Nanobody substitutions against a Rickettsiales ribulose-phosphate 3-epimerase

A loop proline, with lysines and aspartates close by, marks this site on ribulose-phosphate 3-epimerase from Rickettsiales. The binder is a 125-residue nanobody. All structures and binding outcomes here are computed estimates, and none has been measured.

Target sequence: MILISPSLLSANFLNLEKEIILLQDSGADMLHLDIMDGHFVPNLTFGSDMVKAIKDKTKLPLDVHLMINQPENWLKHYANSGADIITIHPESTKHLSRTISQIKELGIKAGVALLPTTNTDILEYILDQIDLILVMSVNPGFGGQKFMDNQLPKIAKLANIILNKNIILAVDGGINNETAKLCVANGANMLISGNYIFSGNYQERIDNLKQAKI

Starting nanobody: QVQLVETGGGLVQTGGSLRLSCKASGRTDEIVAMGWFRQAPGKERDFVAKIYWGSPFDTYADSVKGRFTISRDNASNMVYLLMNNLKPEDTAVYYCAAGPNGREGLFRPEGYDYWGQGTQVTVSS

A model of the two together, with the target as the first chain:
Amino acid sequence: MILISPSLLSANFLNLEKEIILLQDSGADMLHLDIMDGHFVPNLTFGSDMVKAIKDKTKLPLDVHLMINQPENWLKHYANSGADIITIHPESTKHLSRTISQIKELGIKAGVALLPTTNTDILEYILDQIDLILVMSVNPGFGGQKFMDNQLPKIAKLANIILNKNIILAVDGGINNETAKLCVANGANMLISGNYIFSGNYQERIDNLKQAKI
Amino acid sequence: QVQLVETGGGLVQTGGSLRLSCKASGRTDEIVAMGWFRQAPGKERDFVAKIYWGSPFDTYADSVKGRFTISRDNASNMVYLLMNNLKPEDTAVYYCAAGPNGREGLFRPEGYDYWGQGTQVTVSS
Repeated sequence: MILISPSLLSANFLNLEKEIILLQDSGADMLHLDIMDGHFVPNLTFGSDMVKAIKDKTKLPLDVHLMINQPENWLKHYANSGADIITIHPESTKHLSRTISQIKELGIKAGVALLPTTNTDILEYILDQIDLILVMSVNPGFGGQKFMDNQLPKIAKLANIILNKNIILAVDGGINNETAKLCVANGANMLISGNYIFSGNYQERIDNLKQAKI
Repeated sequence: QVQLVETGGGLVQTGGSLRLSCKASGRTDEIVAMGWFRQAPGKERDFVAKIYWGSPFDTYADSVKGRFTISRDNASNMVYLLMNNLKPEDTAVYYCAAGPNGREGLFRPEGYDYWGQGTQVTVSS
């Protein structure tokens, strides 16, 4: 089963409630929320009050991606706002294992996101703590970027490492109907897509992503 | 309002299996997620598992992960908890819960609006 988590970064924020309802009715499995602080990445987005507002208007789980420095200071804010997954970057904290434990103590699935250059070895001693691995197939900060093909071997390596573990392997960046097939063929089971979904018919685009088996 | 009725509890030996069922009735169109909690004598209610009504997303407490499976049948308004490899520590009253509330990710009973009456599970050594 392939989970589809549309990134609201590409949504029309002036019409966000209608966007959320349309995605939900179009077969989205989750909503992906990109939180950017302007320091970890060269962009700013929104905080926990927006996450709370979104949660109040959807029946879907929220997939929160923290692209912020020192995320350990913000975990309770996003948990109380309705996050179902909190994903952090190893580069954002001096205490990766401790921060992952804090997420799980809040009753939330813990994810670890890998930048395009981040080595998979960082996961070796925390595999039993995490629920999700997110492979960035673009440099984070902006939507509409082209998928980086050199991330496909990383996806395949991670799929093998997590074999027989209950860990979601997600990919974010440049996901369309063609790159989705490549990711799924290499073992991804969750796809985050923004511009591809929002630039066409939402249901057709989500259905195409769910059918990304070769 | 939503009414929840649990069935399937009972006495089982260590290593055994049980399947709990929860039937939801009433305003079930408002359900966002359903969950299972358990309460051992003298203890607080502890989270066991939850599942979204409109998504395959599920979550388990660490103590039951790999042994318990939550599932749903939206057509019959049913939620199930398949409990395998049961241990004496799993002995408790099991409660079904449903939440139309806007707060997800809480492992606490306060995050759920509707509750069943509970069903006893006893695991003997």

Numbering runs sequentially along each chain, without an antibody scheme. The proline is target P61, and in the starting design it meets Y52, S55 and F57 of the binder's CDR2 loop.

The first candidate carries F57H, replacing a phenyl ring that rests against target M30, P61, D84, I85 and K109. What F57H produces is far weaker predicted binding. No reliable complex emerges, probably because the smaller, more polar histidine covers the methionine, proline and isoleucine poorly.

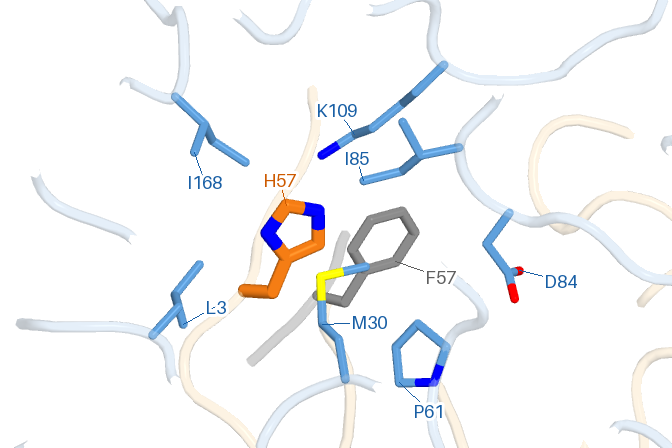
F57H beside target M30, P61 and I85, with the old side chain gray, the new one orange and target residues blue. Each close-up shows one of several predicted models, with close polar atoms joined by dashes; the discussion ignores those that don't recur across predictions.

The next candidate combines P56F, F57Y and T59W in CDR2. Beside F57, binder P56 touches target M1, L3 and D29, while T59 grazes target K109. The combination appears to impair modelled binding severely. The nanobody has no dependable placement; added bulk may crowd the interface, but no single substitution can be blamed.

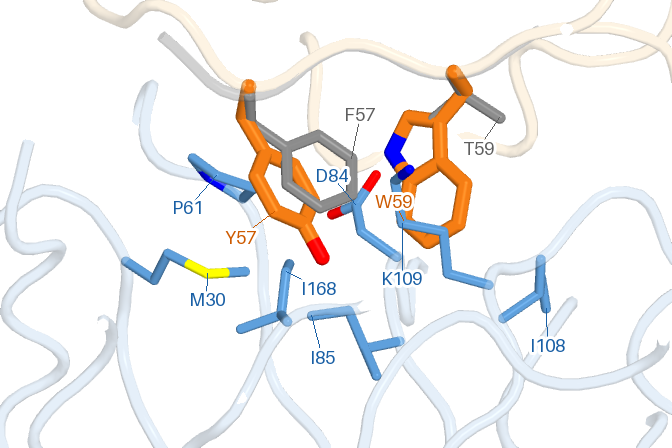
F57Y and T59W, overlaid on the earlier pose, near target M30, I85 and K109.

S55L replaces a serine that hydrogen-bonds to the backbone of target D29 and touches P61. Bearing this substitution, the binder is predicted to bind much less strongly. Its position becomes uncertain, plausibly because leucine lacks the hydroxyl and needs more room.

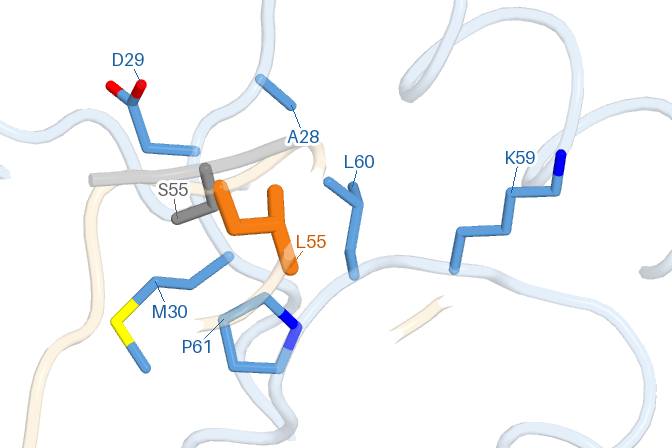
S55L, overlaid on the earlier pose, near target D29 and P61.

Y52H, F57I and F107V come together. Binder Y52 hydrogen-bonds to target K55 and D84 and lies along K59, L60 and P61; F107, in CDR3, meets target L106 and G107. The predicted result is much weaker binding. No clear arrangement emerges, perhaps because shrinking these aromatic side chains removes too much contact surface.

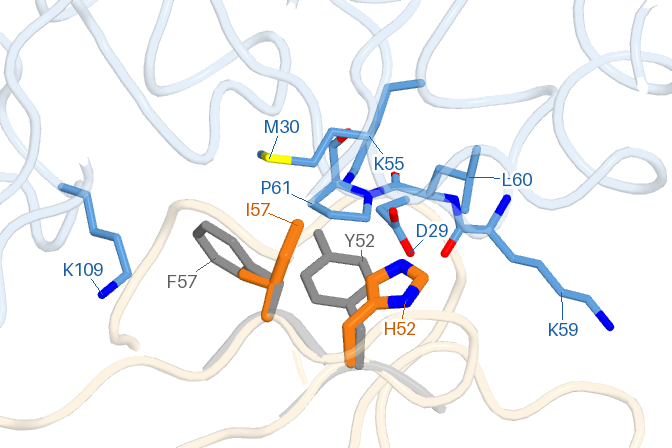
F57I and Y52H, overlaid on the earlier pose, near target M30, K55 and P61.

Another candidate joins V32F, Y52A and L106M. Binder V32, in CDR1, touches target K59, as does Y52, while binder L106 has no lasting contact. These substitutions appear to harm computed binding greatly. The complex is unresolved, and losing the tyrosine's ring and hydroxyl is a plausible cause, though not an isolated one.

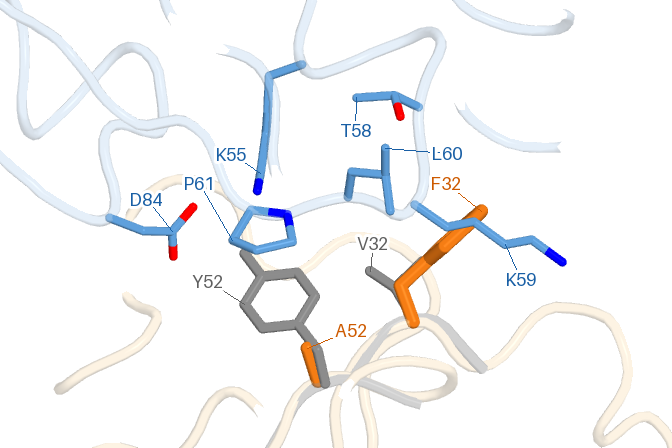
Y52A and V32F, overlaid on the earlier pose, near target K55, K59 and D84.

T59E, E104V and G105K alter the binder's periphery: T59 brushes target K109, and the CDR3 pair makes no consistent contact. With them, the binder is expected to bind far less strongly. No trustworthy pose results. The old contacts do not explain this, although replacing glycine could reshape CDR3.

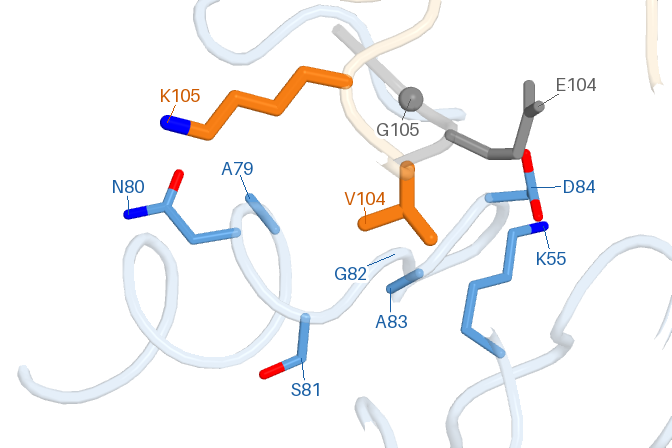
G105K and E104V, overlaid on the earlier pose, near target N80, S81 and G82.

Y52I, F57S and F107Y change the rings against target P61 and the one beside target G107. What they produce is a steep fall in predicted binding. The binder finds no definite seat, which again suggests a need for broad rings around the proline.

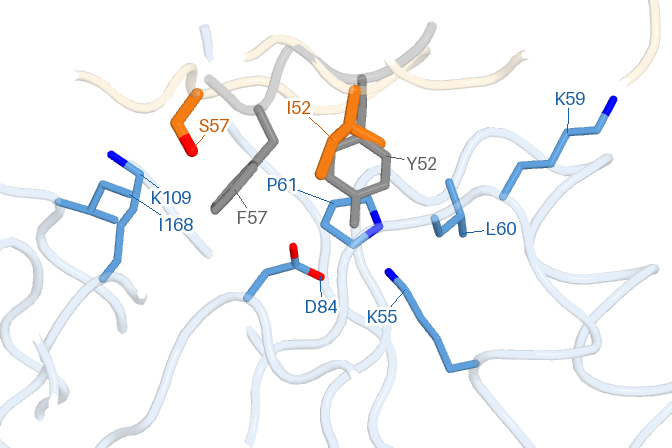
Y52I and F57S, overlaid on the earlier pose, near target P61 and D84.

I31Y, P56N and E104A follow. Binder I31 skims target K59, P56 lies against target M1, L3 and D29, and E104 has no regular partner. The set appears to weaken modelled binding sharply. No convincing complex forms; proline's rigidity and nonpolar surface may be missed, but the other substitutions could contribute.

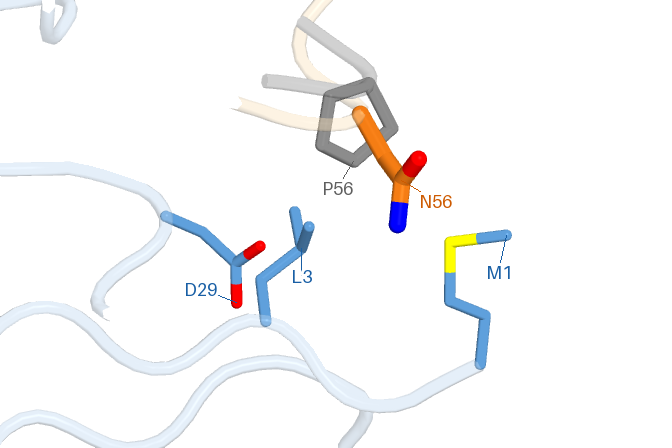
P56N near target M1, L3 and D29.

I31L, F57K and T59W replace the ring over target M30 and I85, plus residues lightly touching target K59 and K109. So substituted, the binder is predicted to bind much less well. Its placement is unreliable, possibly because lysine brings positive charge to a largely nonpolar patch beside target K109.

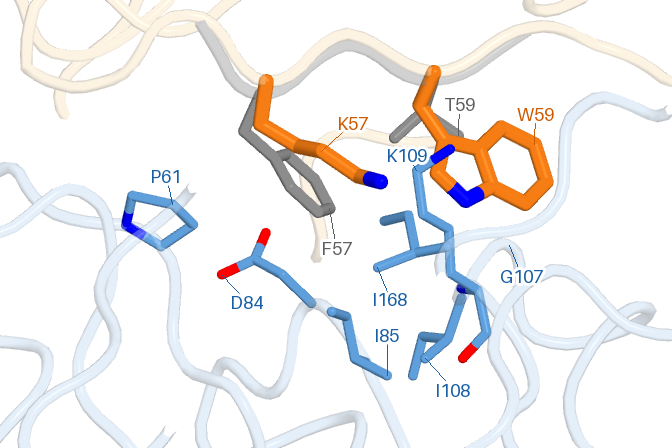
F57K and T59W, overlaid on the earlier pose, near target I85 and K109.

A33V enlarges a CDR1 residue with no persistent target contact. What it produces is tighter predicted binding, making this the best design so far. V33 still has no steady partner, but binder N101 gains hydrogen bonds to the backbone of target K55 and T58, and binder R103 meets target S81. The valine may act indirectly by repositioning CDR3.

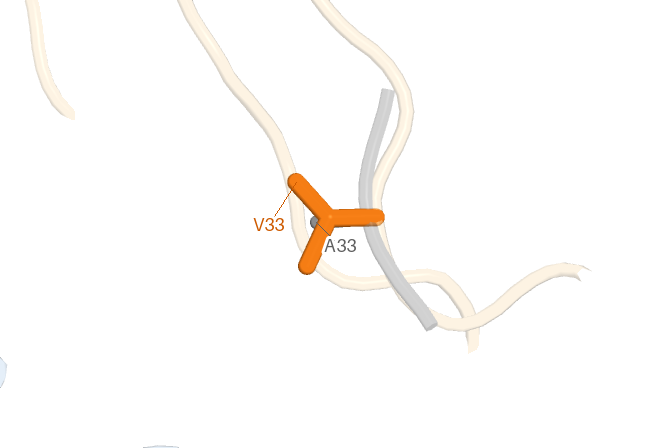
A33V, with no target residue close enough to draw.

On the A33V background come G54V, G99A and G102N. Binder G54 grazes target L60, G102 grazes target K55 and G82, and G99 has no stable contact. The trio appears to improve computed binding and is carried forward. V54 now leans on target K59, while N102 hydrogen-bonds to target K55 and the backbone of T58 and L60. Binder E104 reaches target N80, although binder K50 loses its salt bridge to target D84 and N101 its bonds to target K55. The new contacts and stiffer loops probably outweigh those losses.

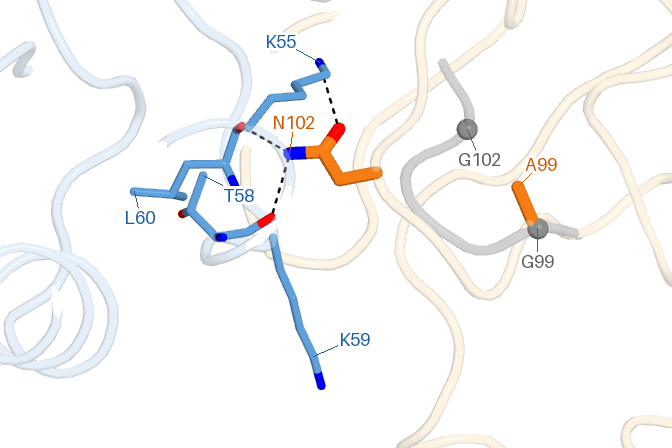
G102N and G99A near target K55, T58 and L60, with the old binder overlaid on the new pose.

D29S, P100V and E104P are added to that design. Binder D29 hydrogen-bonds through its backbone to target K59, P100 has no regular contact, and E104 touches target N80. Bearing these substitutions, the binder is predicted to bind more strongly and becomes the best design so far. S29 keeps the backbone bond, V100 remains unengaged, and P104 touches target G82 as well as N80. Proline may steady this turn, though its contribution is not isolated.

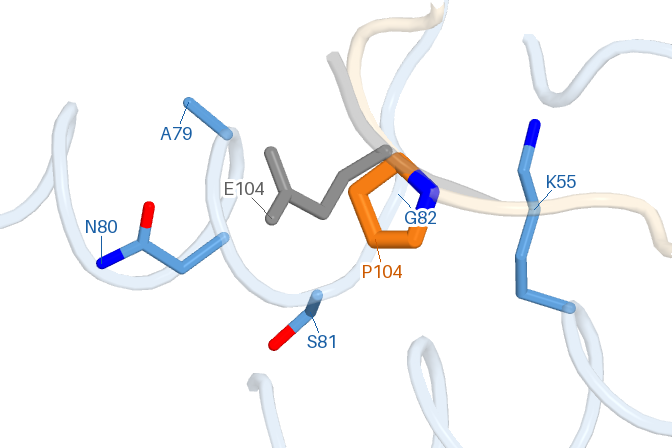
E104P near target N80, S81 and G82.

Y52G, S55T and P56A then alter the CDR2 residues that bond to target K55, D84 and D29 and cover M1 and L3. They yield far weaker predicted binding than the best design so far. No credible pose remains, likely in part because glycine supplies none of the tyrosine's side-chain contacts.

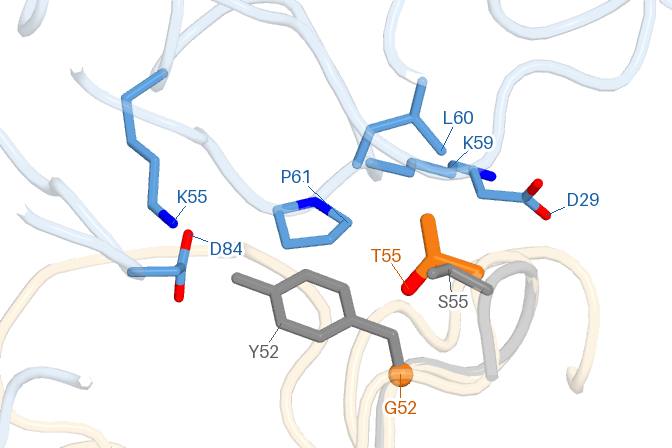
Y52G and S55T, overlaid on the earlier pose, near target D29, P61 and D84.

S29T, S55L and F57H change a residue whose backbone bonds to target K59, along with two against target P61. Together they appear to impair modelled binding heavily. The complex is again ill-defined, consistent with the separate effects of S55L and F57H.

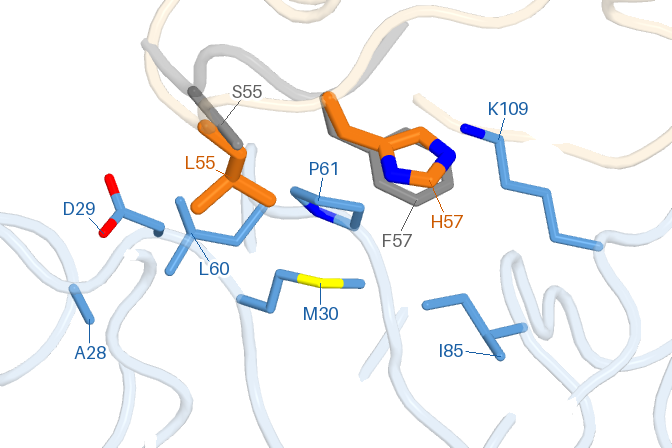
F57H and S55L, overlaid on the earlier pose, near target D29, M30 and P61.

V32T, K50R and Y52H replace the valine against target K59, a lysine now only brushing target D84, and the tyrosine bonded to target K55 and D84. With these, the binder is expected to bind less strongly, and they are not kept. T32 retains its contact and R50 bonds to the backbone of target G107, but H52 touches only target P61. Gains elsewhere, including a salt bridge from binder D62 to target K104, seemingly cannot offset the tyrosine's lost interactions.

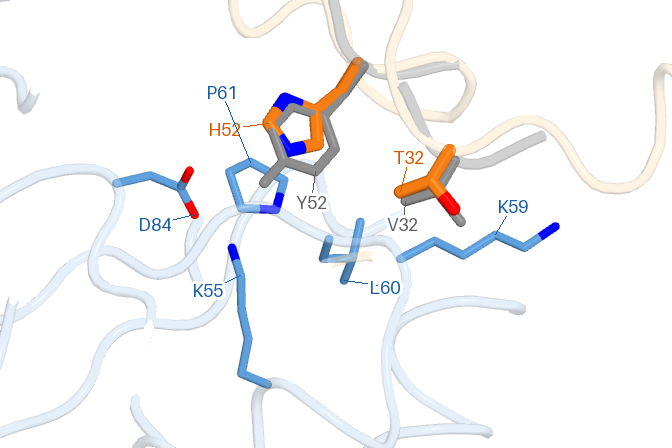
Y52H and V32T near target K55, K59, P61 and D84.

The best design overall carries D29S, A33V, G54V, G99A, P100V, G102N and E104P. It is predicted to bind far better than the start, with a confidently modelled interface.

Final nanobody: QVQLVETGGGLVQTGGSLRLSCKASGRTSEIVVMGWFRQAPGKERDFVAKIYWVSPFDTYADSVKGRFTISRDNASNMVYLLMNNLKPEDTAVYYCAAAVNNRPGLFRPEGYDYWGQGTQVTVSS

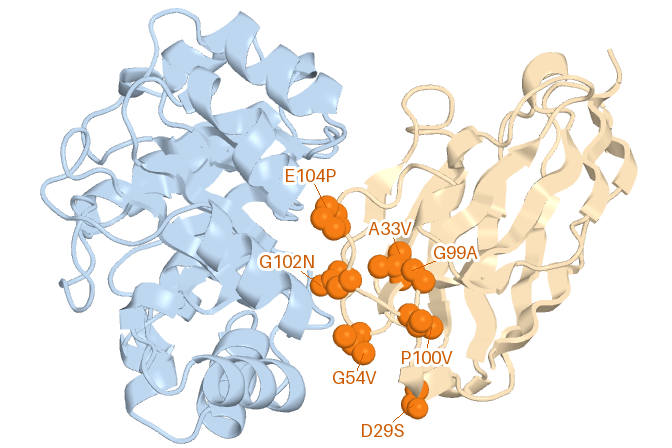
The whole final complex, with the target pale blue, the binder pale orange and substituted side chains as orange spheres.

The predictions favor a binder whose CDR2 surrounds target P61, with a hydrogen-bonding tyrosine at 52, a small hydroxyl at 55, a compact proline at 56 and a nonpolar ring at 57. Single substitutions support the choices at 55 and 57, whereas evidence for 52 and 56 comes only from combinations. Around this core they favor valine at 33 and, as parts of grouped substitutions, valine at 54 against target K59, asparagine at 102 bonding to target backbone, and proline at 104 beside target N80 and G82. They argue against shrinking binder Y52, putting a bulky hydrophobe at 55, or making 57 polar or charged.